# Recognition of a hydrophobic helix on an SRPBCC family protein

The target is an SRPBCC family protein from Microbacterium. Its site is a helical stretch rich in methionine and leucine, bordered by charged side chains and flanked by a strand and loops.

Target sequence: MFTVTEVVVIARSRSDVFAYLTDAGRRPEWDETVISETLTSAAPVGVGSTIHSRMRVMGREVEFDWRVTEFVPPGRMAIVSTRGTFPTSLLFDLADHAAGTRVSATIDGEPSGMLRLVEPMIEDTIRSTLATGLGRVVRILEA

The starting design is a helical minibinder of 82 residues: DRRDRDRDRRDRERRERYRDELIERVREYFGDRGDVEEGLEAFIELFDTFEDLEELAAKLYNAVEEADDEEELLEALRRAAR

The predicted pose of the binder on its target:
Amino acid sequence: MFTVTEVVVIARSRSDVFAYLTDAGRRPEWDETVISETLTSAAPVGVGSTIHSRMRVMGREVEFDWRVTEFVPPGRMAIVSTRGTFPTSLLFDLADHAAGTRVSATIDGEPSGMLRLVEPMIEDTIRSTLATGLGRVVRILEA
Amino acid sequence: DRRDRDRDRRDRERRERYRDELIERVREYFGDRGDVEEGLEAFIELFDTFEDLEELAAKLYNAVEEADDEEELLEALRRAAR
């Protein structure tokens, strides 16, 4: 099991940042691993909502299904995988900051079997991709 | 140029970490289920074959993902090294 946390500060309100980060349709704009992402339950998003993602991870196209387990606008959203390569969870935690909003994004993953052999590569790729993605969010929202 | 040298150093350090951790994990995995030496040889050959770190990581991941058992894993690793 691995845990990755990346943090950025964005010079925008928590409400604006939260709305952007939690909009599944906007995910491909900043997360390079996501080809497309769609809310598959009825709008608006909340606890119990479902999401489908087509992703490209480490050269492979994969599909993930997610369920929203926490949703507290404008500060917190958590999702867990219900289908995918391995059990994965994502947490966005947003706090006020003197320069705007502090975003903490945490990914937990539980690769099993032979995937454990390459867990360090998986973790490092996810850390790099998440850091890059959050950097893009900063640039997009502060534009 | 300075950014290129810093990136290259970080990539070399990550590659060494991958190698050290992979060796440890292969010893643990194959020590109970198969030939440790054959497993180490196959994984290390990939490290010697691919200089680009992202390509190496993808090759390792794909070989592991494709395989259902240790024999298939060794075959997939050897195929990826070609």

On the target, Met114, Leu115, Leu117, Val118, Pro120, Met121 and Ile122 form the nonpolar surface. Arg116, Glu119, Asp124 and Thr125 line it, and Met58 and Arg60 lie alongside. The binder meets this site mainly with helices 1 and 3.

All structures and effects on binding described here come from computed models of the complex, not from measurement. Each candidate is compared with the parent, the best design up to that point.

## Helix 3 and the surrounding contacts

The first candidate combines p.Glu21Ser in helix 1 with p.Leu60Thr and p.Glu66Asp in helix 3, and the modelled interface improves. Where Leu60 lay against target Met121, Thr60 meets Val118 as well. Ser21 largely withdraws from target Pro120, Asp66 preserves the salt bridge to target Arg60, and binder Asn62 gains a hydrogen bond to the backbone of target Met58. Shorter side chains may let helix 3 settle more closely, though no single edit can be credited. All three are carried forward.

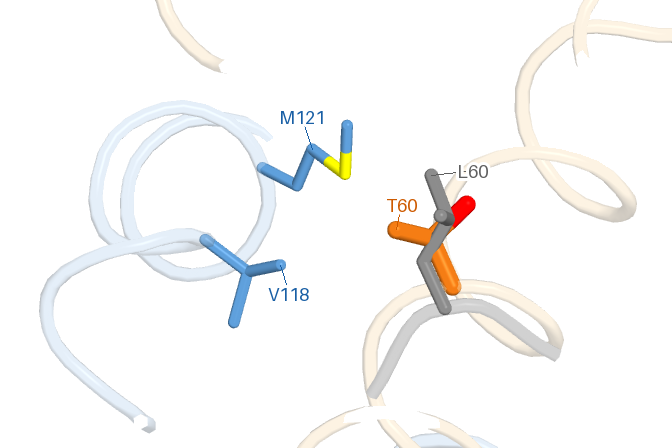
The edit p.Leu60Thr, with the old side chain in gray, the new one in orange, and target Val118 and Met121 in blue. Dashes in these pictures mark polar contacts in a single prediction; only those that persist from model to model count as bonds in the text.

Pairing p.Tyr61Phe with p.Val64Ala in helix 3 is predicted to diminish binding greatly. Phe61 keeps the tyrosine's partners and adds target Thr85, while Ala64 still faces target Met114, Leu115 and Val118. Binder Asn62, however, loses its bond to the target backbone. Alanine probably fills this nonpolar patch less completely, and the missing hydroxyl may also matter.

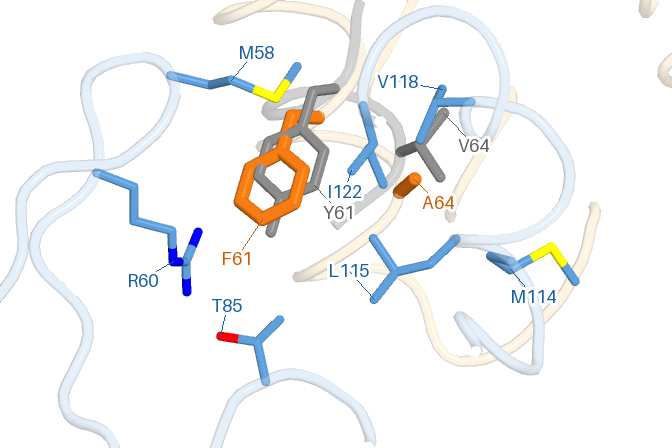
The edits p.Tyr61Phe and p.Val64Ala among target Met58, Arg60, Thr85, Met114, Leu115, Val118 and Ile122.

With p.Leu22Ile in helix 1, p.Asp66Ser in helix 3 and p.Ala67Val in the following loop, the candidate is expected to be a much weaker binder. In the parent, Leu22 contacts target Leu117, Asp66 pairs with target Arg60, and Ala67 grazes target Met114. The candidate cannot be placed reliably on the target, so the loss of the acidic group is only one possible cause.

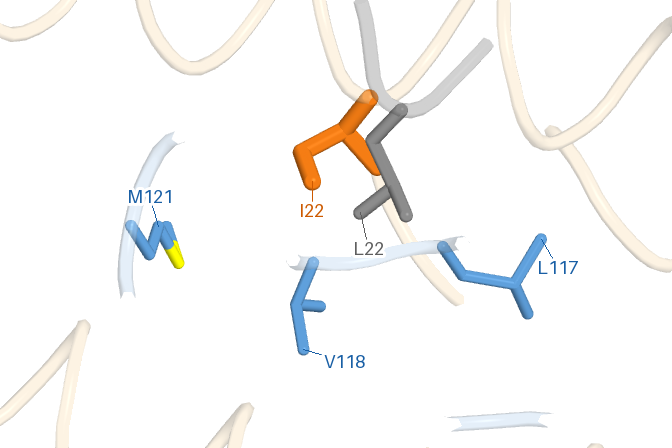
The edit p.Leu22Ile beside target Leu117, Val118 and Met121.

The modelled interface deteriorates sharply with p.Tyr29Leu in helix 1 and p.Phe47Tyr in helix 2. Leu29 retains target Met114 and Leu117 but no longer reaches Gly113, and Tyr47 gives up the phenylalanine's contact with target Met121. Binder Tyr18 and Asn62 also lose hydrogen bonds, to target Asp124 and Met58 respectively, which suggests a shift across the whole interface.

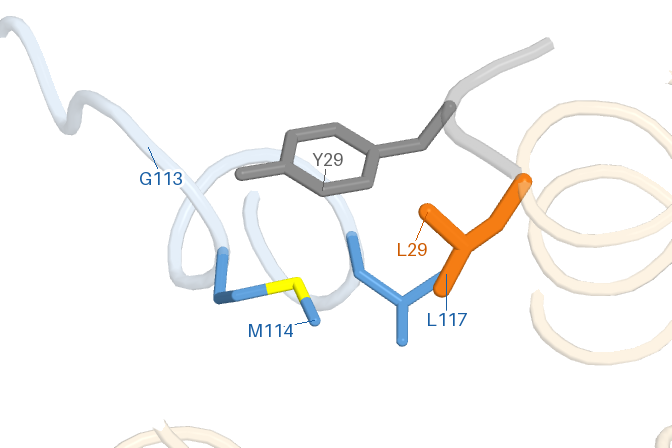
The edit p.Tyr29Leu with target Gly113, Met114 and Leu117.

Together, p.Tyr18Leu, p.Tyr61Ser and p.Leu73Val, in helices 1, 3 and 4, are predicted to diminish binding. Leu18 keeps its neighbours but cannot hydrogen-bond to target Asp124. Tyr61 spanned target Met58, Arg60, Leu115 and Ile122, whereas serine reaches only Met58. Val73 still meets target Met114, so the lost aromatic side chains seem the likelier cause.

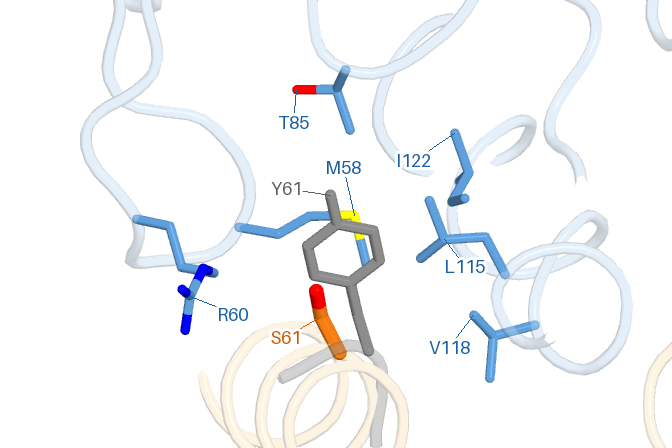
The edit p.Tyr61Ser amid target Met58, Arg60, Thr85, Leu115, Val118 and Ile122.

A candidate bearing p.Thr60Phe and p.Asn62Tyr in helix 3, plus p.Asp69Met in the loop, is expected to bind far more weakly. The parent's Thr60 sits against target Val118 and Met121, its Asn62 hydrogen-bonds to target Met58 and Arg60, and its Asp69 only brushes target Met114. Bulky rings may crowd this close approach, but no dependable model of the complex emerges to confirm it.

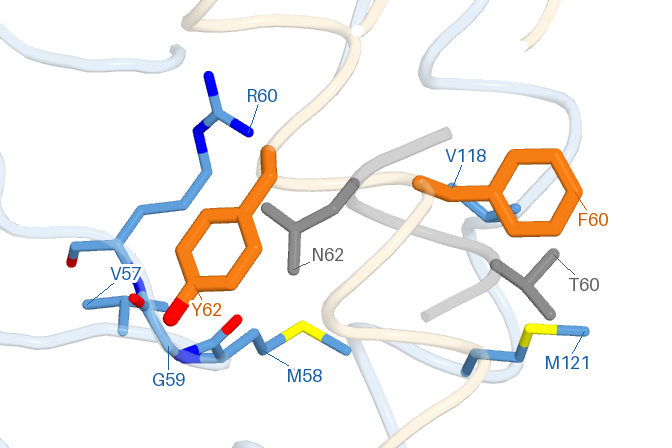
The edits p.Thr60Phe and p.Asn62Tyr, laid onto the parent's pose, with target Val57, Met58, Gly59, Arg60, Val118 and Met121.

Introducing p.Ala57Arg and p.Glu65Met into helix 3 is predicted to boost binding greatly. Ala57 touched only target Met121, while arginine also extends to Asp124 and hydrogen-bonds to Thr125. Met65 gives up a salt bridge with target Arg60 but stays against that residue and adds Leu115. Both long side chains appear suited to the boundary between nonpolar and polar surface, although their contributions cannot be separated. This candidate becomes the parent.

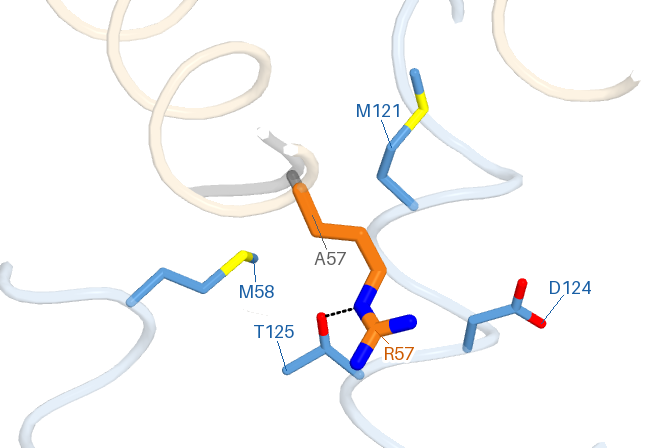
The edit p.Ala57Arg with target Met58, Met121, Asp124 and Thr125.

## Helices 1 and 4

On its own, p.Tyr29Gly makes the modelled interface deteriorate. The tyrosine covered target Gly113, Met114 and Leu117, and glycine makes no lasting contact. Binder Arg25 also slips off target Pro120 and lies near the like-charged Arg116. Lost burial is the simplest inference, and glycine may also loosen helix 1.

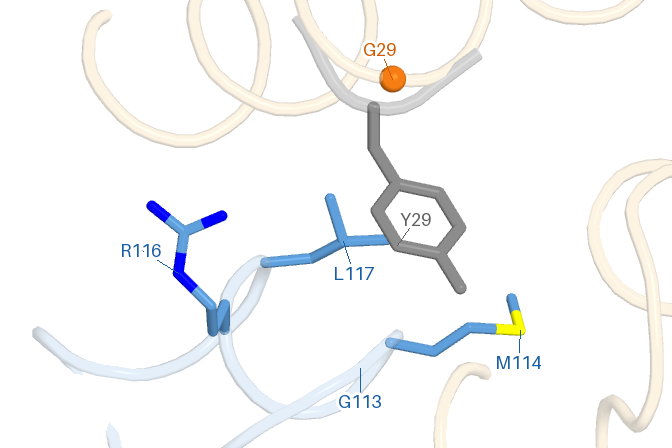
The edit p.Tyr29Gly opposite target Gly113, Met114, Arg116 and Leu117.

The single edit p.Tyr18Arg in helix 1 yields what is expected to be a much weaker binder. Tyr18 rested on target Pro120, Met121 and Asp124 and hydrogen-bonded to the aspartate, whereas arginine offers only a salt bridge to it. Binder Arg57 now pairs with that aspartate too and releases target Thr125, while binder Arg14 loses its own bridge. Another positive charge around one carboxylate seems a poor exchange for the ring's packing.

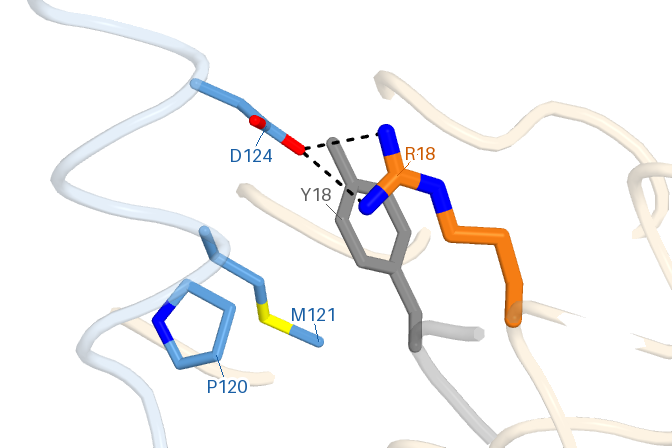
The edit p.Tyr18Arg with target Pro120, Met121 and Asp124.

With p.Glu70Tyr in helix 4, the modelled interface improves. Neither side chain is in sustained contact with the target. Elsewhere, binder Phe43 gains target Leu117 and binder Thr60 loses target Val118. These contacts do not explain the result, which may be indirect. Tyr70 is carried forward into the parent.

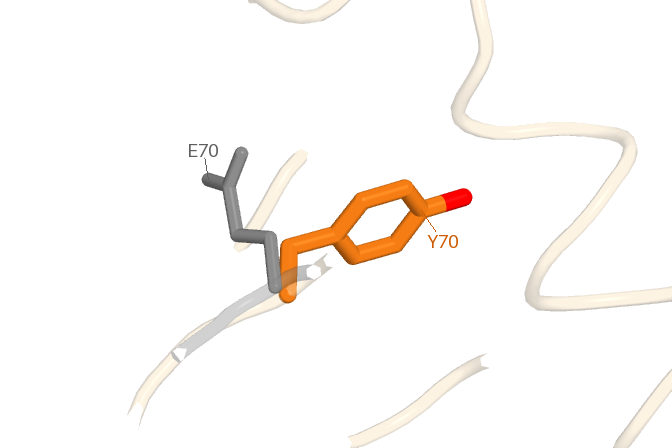
The edit p.Glu70Tyr, with no target residue near enough to be drawn.

In helix 1, p.Leu22Val leaves predicted binding essentially unchanged. Leucine lay against target Leu117 and Met121, which the shorter valine only skims. Binder Tyr29 trades target Met114 for a hydrogen bond to Arg116, binder Ser21 meets target Pro120, and binder Arg14 loses its salt bridge. Gains and losses may cancel, and the parent keeps Leu22.

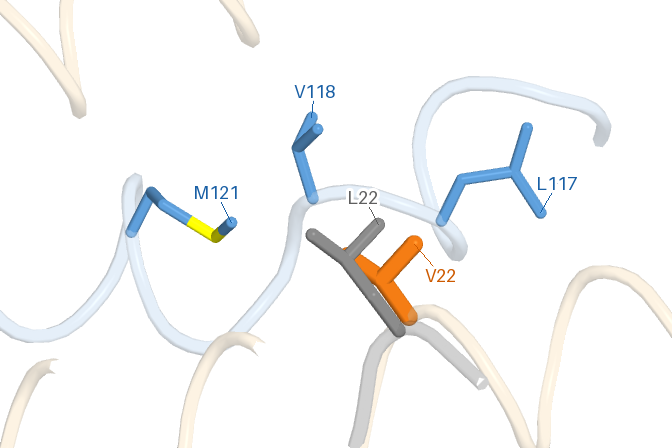
The edit p.Leu22Val beside target Leu117, Val118 and Met121.

## Helix 3 beside target Met121 and Met58

Combining p.Arg57His with the loop edit p.Asp69Glu causes the modelled interface to deteriorate severely. His57 retains target Met121 but reaches neither Asp124 nor Thr125. Either acid at binder position 69 scarcely meets target Met114, so the shorter reach at position 57 is the more plausible explanation.

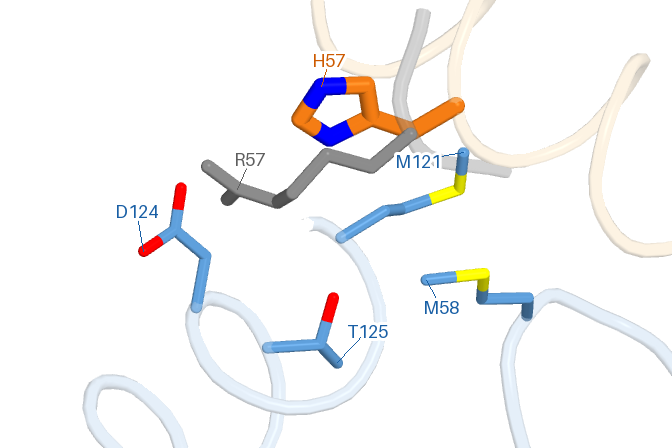
The edit p.Arg57His with target Met58, Met121, Asp124 and Thr125.

The candidate with p.Val26Ser in helix 1 and p.Arg57Met in helix 3 is expected to be a weaker binder. Met57 contacts target Met58 and Met121 but abandons Asp124 and Thr125, and binder Tyr61 loses target Leu115. Methionine supplies length without a polar tip, which may be insufficient here. Ser26, like valine, is marginal to target Leu117, though it could affect the binder's own packing.

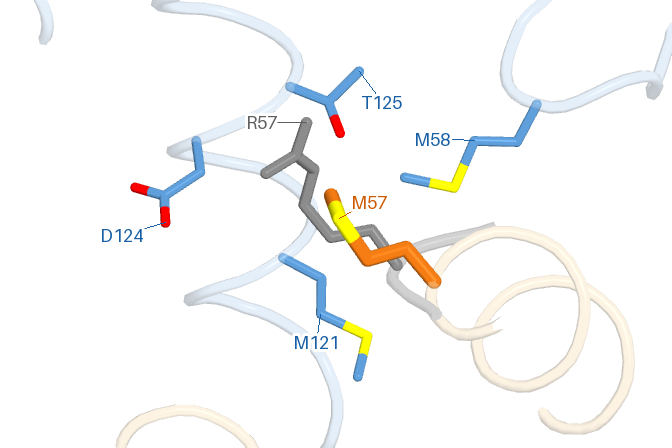
The edit p.Arg57Met near target Met58, Met121, Asp124 and Thr125.

After p.Thr60Ile, the modelled interface is about as good as before. Both beta-branched residues lie against target Met121, suggesting that the threonine hydroxyl is dispensable. Binder Phe43 loses target Leu117, and binder Arg57 loses target Asp124 and Thr125, so those polar contacts alone may not account for the preference for arginine. The parent retains Thr60.

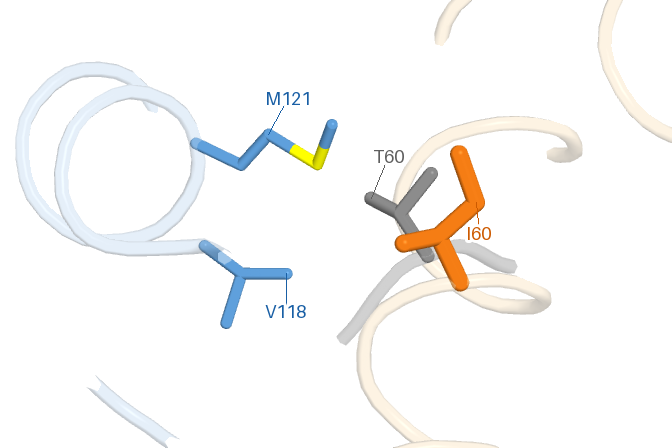
The edit p.Thr60Ile with target Val118 and Met121.

Joining p.Glu16Arg in helix 1 to p.Tyr61Phe in helix 3 is predicted to diminish binding. Position 16 has no regular target partner before or after, and Phe61 keeps target Met58, Leu115 and Ile122. Binder Phe43 and Arg57 lose contact with target Leu117 and Asp124, respectively. The contacts leave open whether the charge reversal or the missing hydroxyl is responsible.

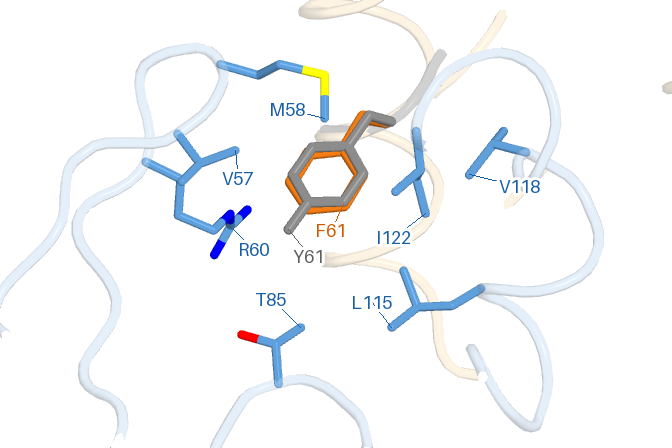
The edit p.Tyr61Phe among target Val57, Met58, Arg60, Thr85, Leu115, Val118 and Ile122.

## Binder Arg25 and the interface tyrosines

The modelled interface deteriorates markedly under p.Arg25Gln in helix 1, p.Thr60Phe in helix 3 and p.Asp68Val in the loop. Arg25 hydrogen-bonded to the backbone of target Arg116, lay along Leu117 and paired with Glu119, but glutamine meets only Pro120. Phe60 moves from target Met121 to Leu117 and Val118, and position 68 remains peripheral. Binder Tyr18 also loses target Pro120 and Asp124, perhaps because the new ring or the lost arginine displaces helix 1.

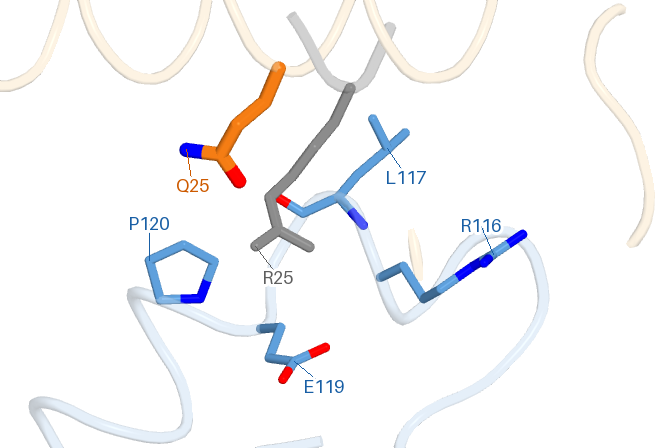
The edit p.Arg25Gln with target Arg116, Leu117, Glu119 and Pro120.

Three edits in helix 1, p.Tyr18Arg, p.Arg25Lys and p.Tyr29Ala, are predicted to diminish binding greatly. The parent's side chains follow the target from Gly113 to Asp124, and the candidate's placement is too uncertain to assign new contacts. The result agrees with the earlier single replacements of these tyrosines and says little about lysine itself.

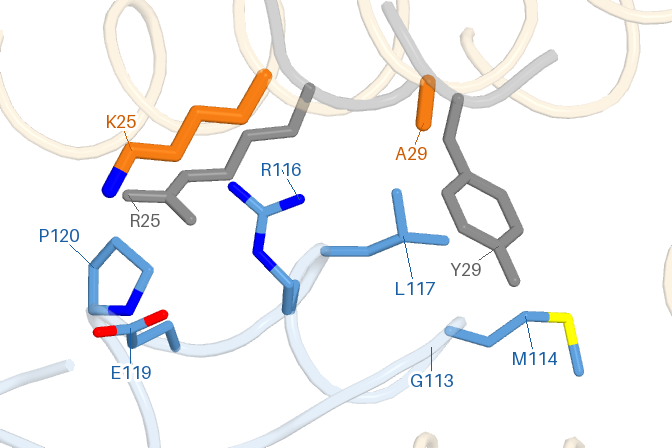
The edits p.Arg25Lys and p.Tyr29Ala, laid onto the parent's pose, with target Gly113, Met114, Arg116, Leu117, Glu119 and Pro120.

When p.Tyr18Arg accompanies p.Arg25Asn, a far weaker binder is expected. Arg18 touches target Pro120 and forms a salt bridge with Asp124, but misses Met121. Asn25 keeps target Leu117 while losing the bonds to Arg116 and Glu119, as might be expected of a short, neutral side chain. Since p.Tyr18Arg alone was very costly, the asparagine's share is uncertain.

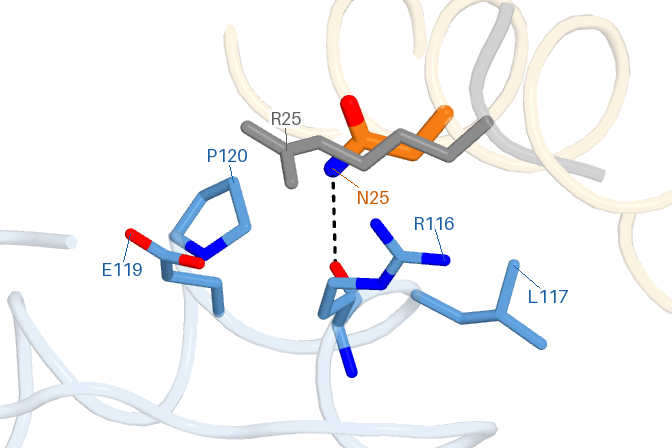
The edit p.Arg25Asn beside target Arg116, Leu117, Glu119 and Pro120.

The combination of p.Tyr18Phe, p.Tyr29Phe and p.Tyr61Arg is predicted to diminish binding severely. No trustworthy arrangement of the complex is found, so any explanation rests on the parent. Phe18 lacks the hydroxyl that bonded to target Asp124, and Phe29 keeps only the ring that covered target Met114 and Leu117. Arg61 would bring a charge among target Met58, Leu115 and Ile122, where burying it is probably unfavourable.

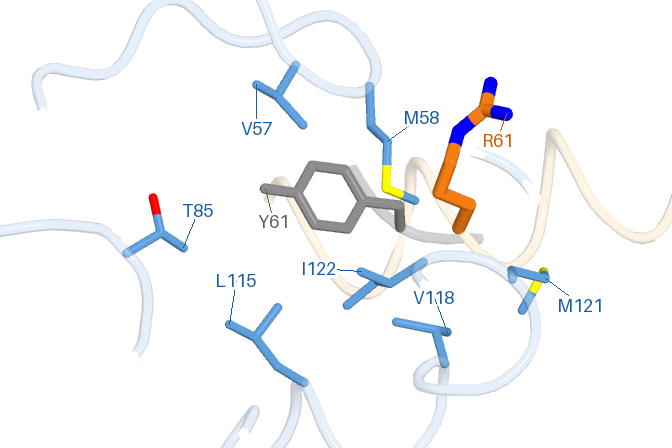
The edit p.Tyr61Arg with target Val57, Met58, Thr85, Leu115, Val118, Met121 and Ile122.

## The interface as a whole

The best design is the parent established by p.Glu70Tyr, which also carries p.Glu21Ser, p.Ala57Arg, p.Leu60Thr, p.Glu65Met and p.Glu66Asp. Its interface is modelled with confidence, and it is expected to be a much stronger binder than the starting design.

Its sequence: DRRDRDRDRRDRERRERYRDSLIERVREYFGDRGDVEEGLEAFIELFDTFEDLEELRAKTYNAVMDADDYEELLEALRRAAR

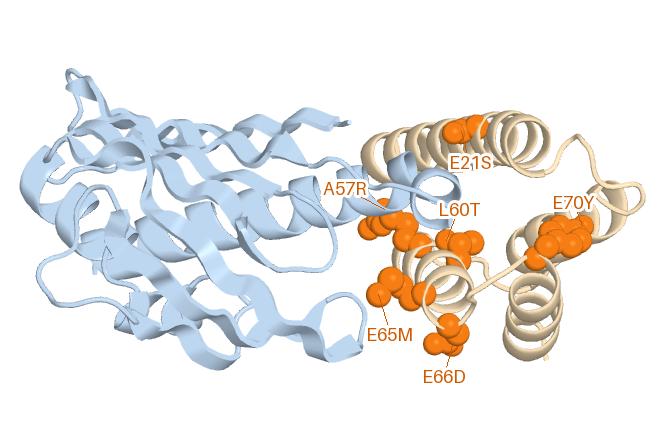
The whole final complex, with the target in pale blue, the binder in pale orange and the side chains that differ from the start as orange spheres.

The predictions favour a binder that covers the target's nonpolar helix and reaches its polar borders with long side chains. On helix 1, this means Tyr18 over target Pro120 and Met121 with its hydroxyl at Asp124, and Tyr29 over target Gly113, Met114 and Leu117. Single edits support both choices. Between them, binder Arg25 links to target Glu119 and the Arg116 backbone, although it is changed only alongside other residues. Position 22 accepts leucine or valine.

On helix 3, where the evidence comes mostly from combined edits, the models favour Arg57 stretching from target Met121 to Thr125, together with Met65 against target Arg60 and Leu115. Binder Tyr61 and Val64 fill the nonpolar centre, and position 60 suits a compact, branched threonine or isoleucine. Binder Asn62 and Asp66 supply polar partners for target Arg60.

The predictions argue against removing the interface rings, exchanging their packing for charge, or shortening the arginines at positions 25 and 57. Candidates with phenylalanine at position 60 or 61 also fare poorly, always in company with other edits. Positions away from the contact surface still deserve attention, since Tyr70 improves the modelled interface without a steady target partner.